Q: The target is the ribosome assembly RNA-binding protein YhbY, and its sequence is: MSLSETQKRYLRGLGHQLKPIVMVGEAGLSASLLQEYETTLAHHELIKVRVKVGDRVERDALVNELCAKGKAELVQRVGNTALLYRPNPDKKKIVLPNP
The starting binder, a minibinder of 79 residues and the first reference, is: SKKKIKKLKKKIANIFDDQADIIQEVILGLFKPEKILKKIFSPDDKETKKIIKDIKKIKAKLYDIAKELSDLAKKVLSQ

In silico complex, binder last:
């Protein structure tokens, strides 16, 4: 999946009011966390995830792993907070602008 | 030593990322007065429109600051 810059800008705008609803700490990506992540991503399509671990390389790797496992696009990362997007064609909630 | 400097750089970068997270929480709080104003006043009210516009400008500036803090964290670590 590939988002245009116009679409990413739209999603970033929607994201500004979102609270992080998935929290990843030093324990990393447990099975229960990944289940919560998948359920939440499928339901909302656009979510914020906070990943706070002591090592920034590890943090970035965890964000990349979340994107890979969720088949999600990384729209933006600011501080320890990542904005992730995956459309759900069966329960579409977000209508993207044209590219 | 190289090891001590690397450890201090990581600490500084973590502080900048934490501040970026705090700024994003401030932005979230600023949506509350915007929602309240939209409930109380007509969407055509000129004074309300101006206040909401100013709140949006403040949120945009805060967001730029959060991004700059996040970028500073990267810059310190690439040093």
Everything said here about binding comes from computed structural models, not from measurements. Take the first variant: aspartate 21 to asparagine with glutamate 25 to proline, both in the binder's helix 1. How does it fare?

A: Predicted binding is far weaker, and the reference stays. In the reference, the binder's Asp21 hydrogen-bonds to the target's Asn80, in a loop, and Thr81, in a strand, while Glu25 has no steady partner. In the variant, the model no longer settles on a placement for the binder. Proline commonly disrupts helices, so it may be responsible, but asparagine also removes a negative charge, and the pair cannot be separated.

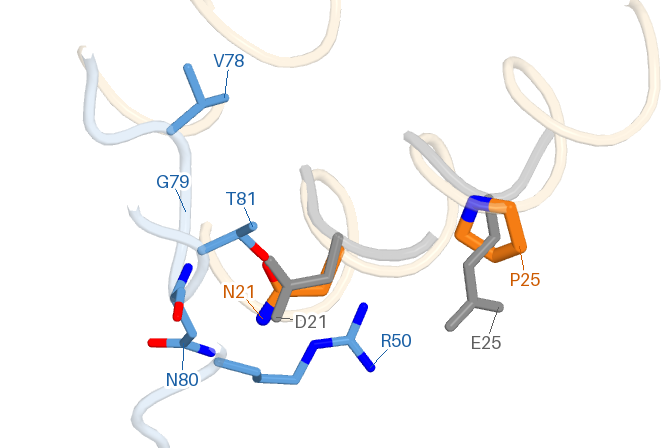
Close-up of aspartate 21 to asparagine and glutamate 25 to proline, laid onto the earlier design's pose, with the old side chains gray, the new ones orange and the target's Arg50, Val78, Gly79, Asn80 and Thr81 blue. Each close-up shows one of several predicted models, with close polar atoms joined by dashes; the text follows the consensus of the predictions, so the two can differ.

Q: Next, asparagine 14 to methionine and aspartate 18 to glutamine, also in helix 1. What do they do?

A: Computed binding is about level, so the reference is kept. The binder's Asn14 makes only slight contact with the target's Gly54 and Arg56, and Met14 does no more. Asp18 changes more: its salt bridge with the target's Lys52 and hydrogen bond to Asn80 give way to faint contacts, as expected when a charge is removed. Elsewhere, the binder's Lys10 gains a salt bridge with the target's Asp55, and the backbone of Ser70 a hydrogen bond to Arg56, which may offset the loss.

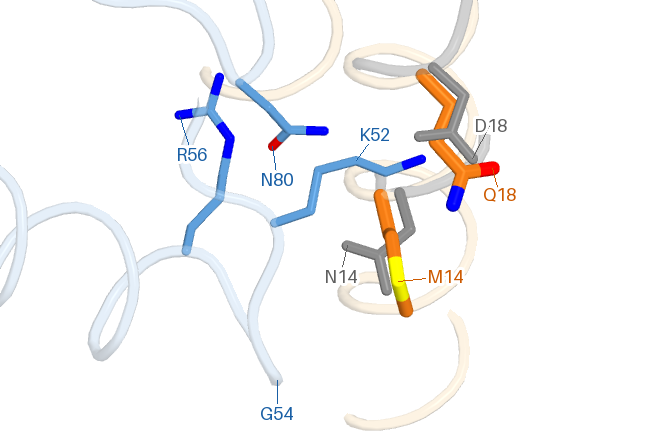
Close-up of aspartate 18 to glutamine and asparagine 14 to methionine, with the target's Lys52, Gly54, Arg56 and Asn80.

Q: What of alanine 20 to tryptophan in helix 1, together with alanine 66 to asparagine in helix 2?

A: Computed binding goes down by a large margin, and the reference is unchanged. Both alanines sit lightly against the target's Val78, and Ala20 also touches Gly79. With the two substitutions, the predicted pose is lost. A likely reason is size, since tryptophan is far larger than alanine and there may be no room for it, though asparagine's part is unknown.

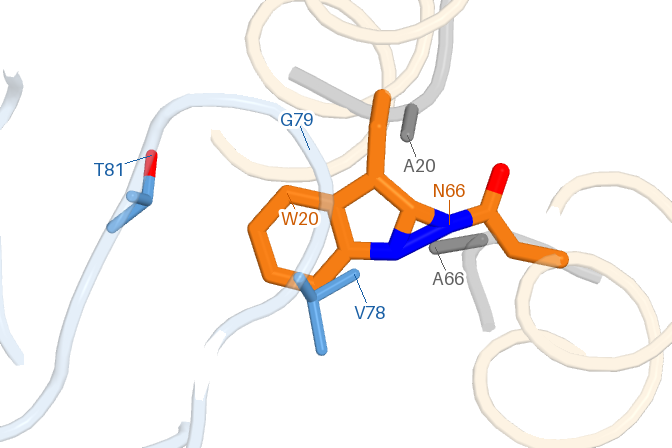
Close-up of alanine 20 to tryptophan and alanine 66 to asparagine, laid onto the earlier design's pose, with the target's Val78, Gly79 and Thr81.

Q: Now phenylalanine 31 to glutamate, at the far end of helix 1, and alanine 73 to phenylalanine in helix 2?

A: There is no real change in predicted binding, and the reference remains. The binder's Phe31 rests against the target's His16 and Gln17; Glu31 keeps only Gln17. Phe73 touches Arg56 as lightly as Ala73 did, despite its size. Around them, contacts shift both ways: Lys10 pairs with the target's Asp55 and Asn14 bonds to the backbone of Gly54, while Asp18 and Asp21 each lose a hydrogen bond. The contacts give no clear reason for the even result.

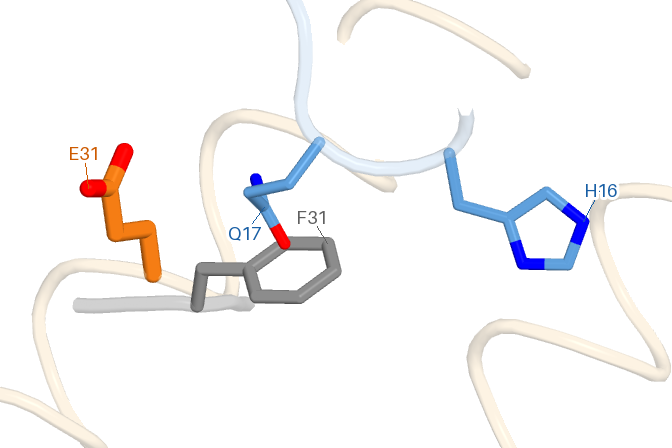
Close-up of phenylalanine 31 to glutamate, with the target's His16 and Gln17.

Q: Consider lysine 67 to isoleucine and serine 70 to aspartate, both in helix 2.

A: Predicted binding is stronger, and this variant becomes the reference. The binder's Ser70 already lies against the target's Val78 and hydrogen-bonds to the backbone of Gly79. Asp70 keeps both contacts and adds a salt bridge with the target's Arg77. Ile67 now sits against Val78, which Lys67 only grazed. A negative charge beside an arginine and a greasy side chain beside a valine both make sense, but the two substitutions arrive together and their shares are unknown.

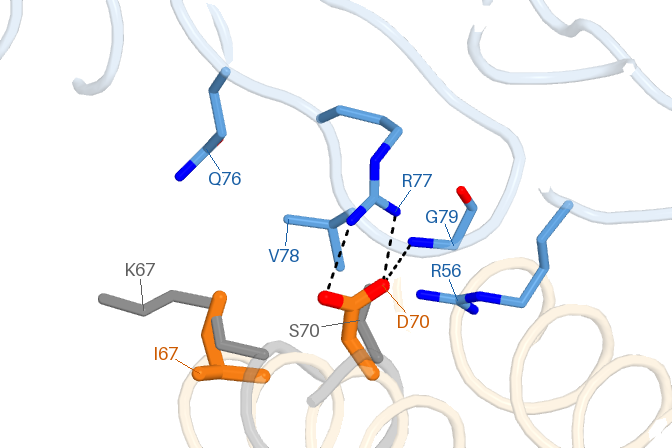
Close-up of serine 70 to aspartate and lysine 67 to isoleucine, with the target's Arg56, Gln76, Arg77, Val78 and Gly79.

Q: On that reference, what follows from isoleucine 55 to phenylalanine and lysine 74 to glutamate in helix 2?

A: Computed binding goes up again, and the variant is carried forward. The binder's Lys74 sits near the target's Arg77, positive beside positive. Glu74 instead forms a salt bridge with Arg56, so relief of repulsion plus a new attraction is a plausible cause. Residue 55 has no steady target contact before or after, so any effect it has would be indirect. Ile67 loses its contact with Val78, yet the overall prediction still improves.

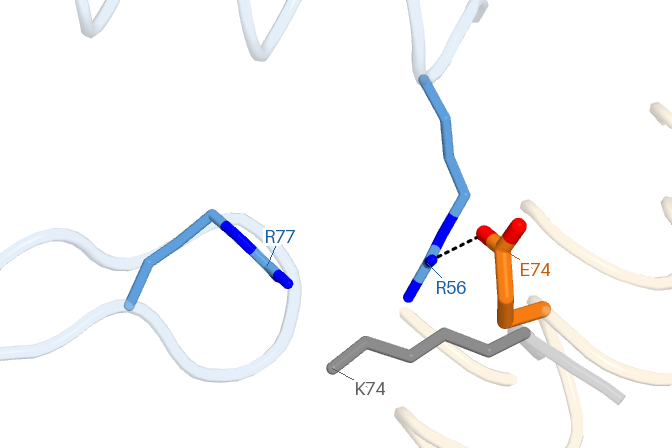
Close-up of lysine 74 to glutamate, with the target's Arg56 and Arg77.

Q: Then alanine 66 to phenylalanine and alanine 73 to serine, again in helix 2?

A: This variant is predicted to bind far more weakly, and the reference stands. Phe66 does gain contact with the target's Val78, and Ser73 hydrogen-bonds to Arg56, where Ala73 had only rested against it. But the binder's Gln24 gives up its hydrogen bond to the backbone of Val78 and turns to Lys48 and Thr81, and Asp21 loses its bond to Thr81. Perhaps the bulk of Phe66 disturbs its surroundings; the new contacts alone would not suggest so large a drop.

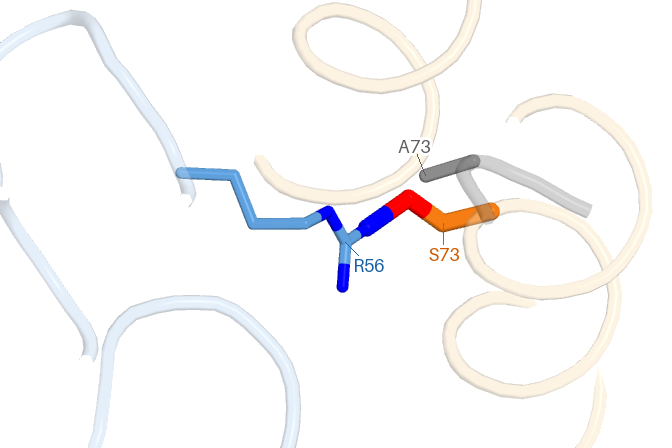
Close-up of alanine 73 to serine, with the target's Arg56.

Q: How about glutamate 25 to aspartate in helix 1 with tyrosine 63 to phenylalanine in helix 2?

A: Predicted binding is stronger, giving a new reference. By this stage the binder's Glu25 forms a salt bridge with the target's Arg50, and the shorter Asp25 preserves it. Tyr63 lies against the target's His16 and Gln76 and hydrogen-bonds to Gln76. Phe63 gives up that bond but adds contact with Val78. Trading a polar group for more nonpolar contact may help here, although the effect of Asp25 is not isolated.

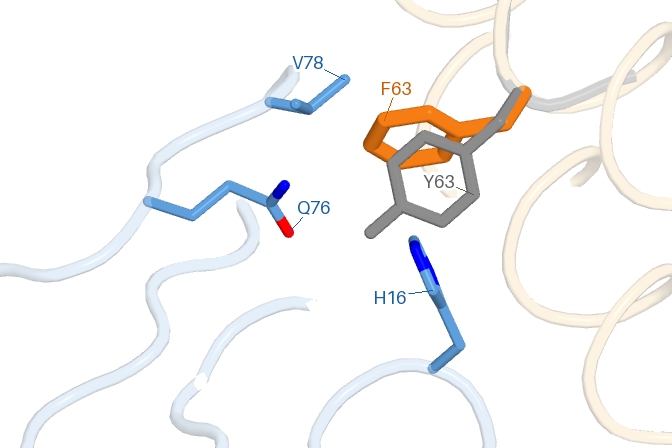
Close-up of tyrosine 63 to phenylalanine, with the target's His16, Gln76 and Val78.

Q: Next come aspartate 18 to glutamate in helix 1 and leucine 77 to tyrosine near the end of helix 2.

A: Computed binding holds steady, and the reference is retained. Glu18 still touches the target's Lys52 but loses both the salt bridge and the hydrogen bond to Asn80 that Asp18 makes. Tyr77 reaches more of the target than Leu77: it keeps Arg56, adds Asp55 and Val57, and hydrogen-bonds to Asp55. The larger, partly polar ring may make up for what is lost at position 18 and in two hydrogen bonds elsewhere.

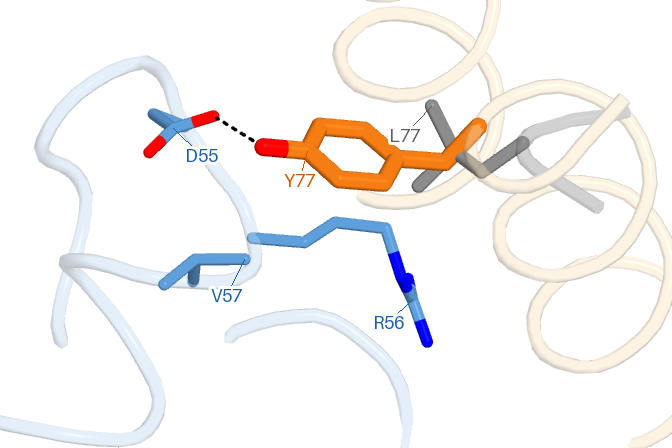
Close-up of leucine 77 to tyrosine, with the target's Asp55, Arg56 and Val57.

Q: What about aspartate 21 to glutamate and leucine 28 to methionine, both in helix 1?

A: Computed binding falls steeply, so the reference does not move. Glu21 forms a salt bridge with the target's Arg50 but loses every contact Asp21 has with Asn80 and Thr81. Met28 keeps the target's Gln17 and Lys19 but not Leu18. The charge at position 21 is the same, so the extra length of glutamate may be what misplaces it, with methionine's share unresolved.

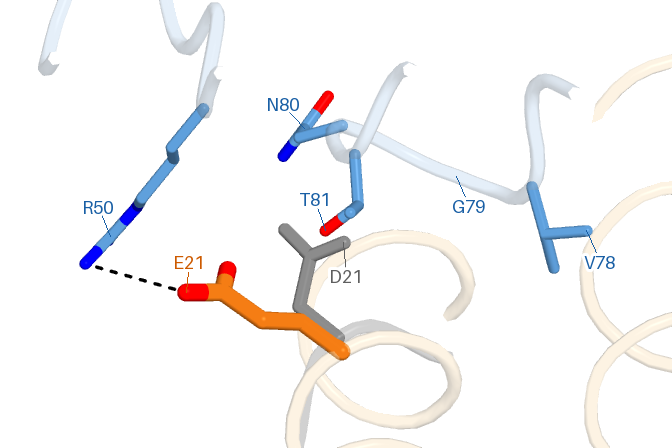
Close-up of aspartate 21 to glutamate, with the target's Arg50, Val78, Gly79, Asn80 and Thr81.

Q: Now aspartate 17 to lysine in helix 1, along with glutamate 74 to tyrosine in helix 2?

A: Predicted binding is much weaker, and the reference holds. The binder's Asp17 forms salt bridges with the target's Arg56 and Arg59, and Glu74 another with Arg56. This variant removes both acids, and the model finds no dependable pose. Lysine would put positive charge next to two arginines, a likely source of repulsion, but the loss of Glu74 may matter too.

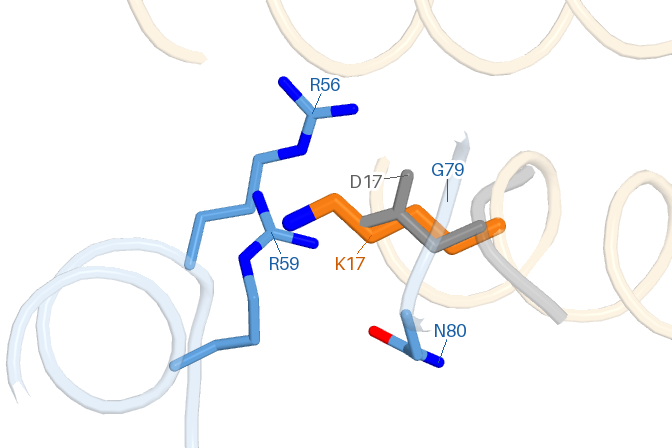
Close-up of aspartate 17 to lysine, laid onto the earlier design's pose, with the target's Arg56, Arg59, Gly79 and Asn80.

Q: And lysine 10 to arginine, near the start of helix 1, with glutamate 74 to glutamine?

A: Predicted binding barely moves, and the reference is kept. Arg10 maintains the salt bridge that Lys10 makes with the target's Asp55, as another positive side chain should. Gln74 replaces the salt bridge to Arg56 with a hydrogen bond, so a polar partner seems able to stand in for the charged one here.

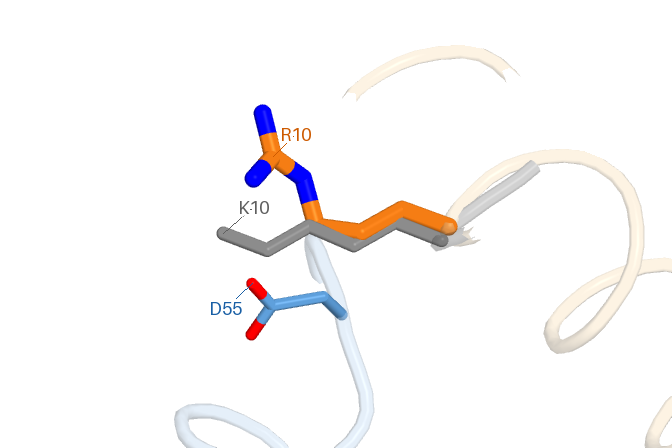
Close-up of lysine 10 to arginine, with the target's Asp55.

Q: Try aspartate 17 to serine, again with glutamate 74 to tyrosine.

A: Computed binding goes down, though less than in the variant pairing Lys17 with the same tyrosine. The reference stays. Ser17 still rests against the target's Gly79 but has no charge to offer Arg56 or Arg59. Tyr74 lies against Arg56 without a salt bridge, and the binder's Asp70 also loses its contacts with Arg56. The comparison suggests that a neutral residue at position 17 is less harmful than a positive one.

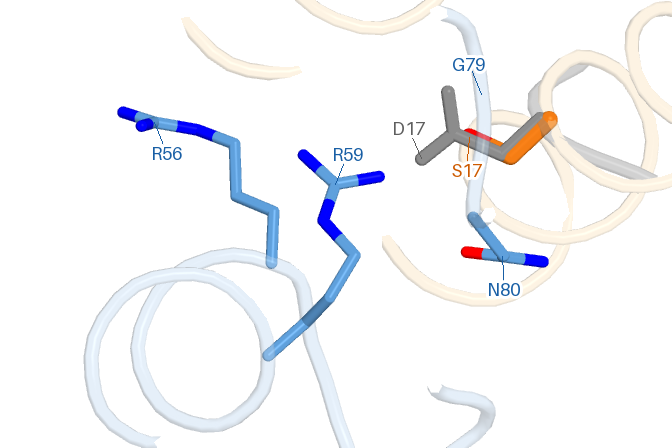
Close-up of aspartate 17 to serine, with the target's Arg56, Arg59, Gly79 and Asn80.

Q: What if aspartate 17 to lysine is paired instead with aspartate 25 to glutamate?

A: Predicted binding is again far weaker, no trustworthy pose appears, and the reference is unchanged. Glu74 is intact this time, so its loss is not needed for the collapse. Glutamate 25 was present in earlier references, where it paired with the target's Arg50, which makes Lys17 the likelier culprit.

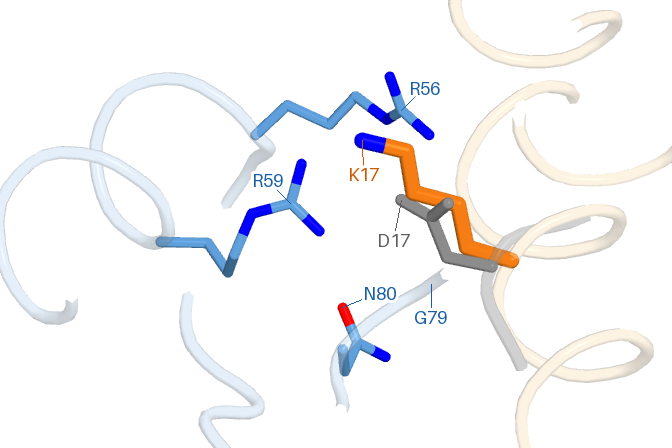
Close-up of aspartate 17 to lysine, laid onto the earlier design's pose, with the target's Arg56, Arg59, Gly79 and Asn80.

Q: Then glutamine 24 to histidine in helix 1 and leucine 77 to valine in helix 2?

A: The variant is predicted to bind more weakly, and the reference remains. Gln24 hydrogen-bonds to the backbone of the target's Val78 and lies against that residue. His24 leaves it for Pro20, Lys48, Arg50 and Thr81. Val77, smaller than leucine, only grazes Arg56. Either loss could contribute.

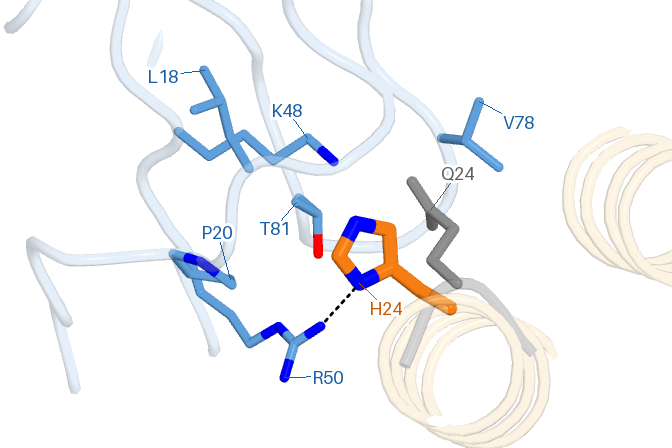
Close-up of glutamine 24 to histidine, with the target's Leu18, Pro20, Lys48, Arg50, Val78 and Thr81.

Q: And aspartate 17 to isoleucine with phenylalanine 63 to aspartate?

A: Computed binding drops sharply, and the reference is not replaced. Ile17 keeps contact with the target's Gly79 but cannot pair with Arg56 or Arg59. Asp63 retains His16 and loses Gln76 and Val78. Asp70 also loses its contacts with Arg56. Removing a charge at one position and an aromatic ring at the other plausibly hurts, in unknown proportion.

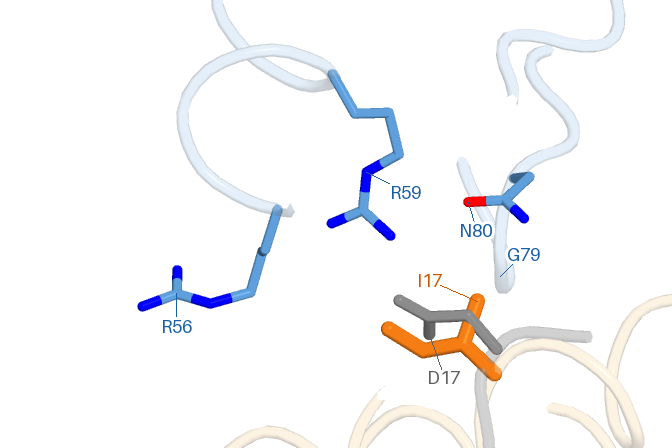
Close-up of aspartate 17 to isoleucine, with the target's Arg56, Arg59, Gly79 and Asn80.

Q: Which design is the overall best?

A: It is the reference set by aspartate 25 and phenylalanine 63, which also carries phenylalanine 55, isoleucine 67, aspartate 70 and glutamate 74. Its predicted binding is far stronger than the starting binder's, and its modelled interface is confident. Its sequence is: SKKKIKKLKKKIANIFDDQADIIQDVILGLFKPEKILKKIFSPDDKETKKIIKDFKKIKAKLFDIAIELDDLAEKVLSQ

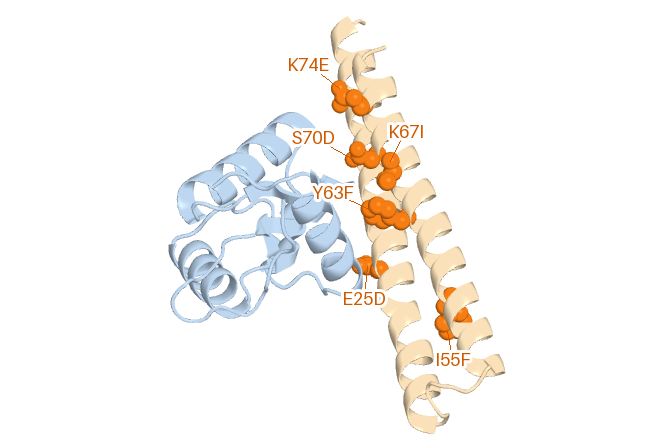
The whole final complex, with the target pale blue, the binder pale orange and the side chains that differ from the start shown as orange spheres.

Q: What, then, does this target want from a binder?

A: The predictions favor acids facing its arginines and lysine. Asp17 pairs with Arg56 and Arg59, and every variant that replaces it is weaker, with lysine faring badly beside two different partners. Asp70 meets Arg56 and Arg77, and position 74 suits glutamate or glutamine near Arg56. At position 21, aspartate looks better than asparagine or glutamate, though both were tested alongside other substitutions. Position 18 is forgiving.

Between the charges, the predictions favor Gln24 against Val78, an aromatic ring at position 63 against His16, Gln76 and Val78, and leucine or tyrosine at position 77 against Arg56. Leu28 fits Gln17, Leu18 and Lys19, while position 31 accepts phenylalanine or glutamate. Lysine or arginine at position 10 suits Asp55.

What to avoid is positive charge near Arg56, Arg59 and Arg77, and, more tentatively, bulk at positions 20 and 66 or proline within helix 1. Most of these substitutions were made in pairs, so the lessons about single positions remain provisional.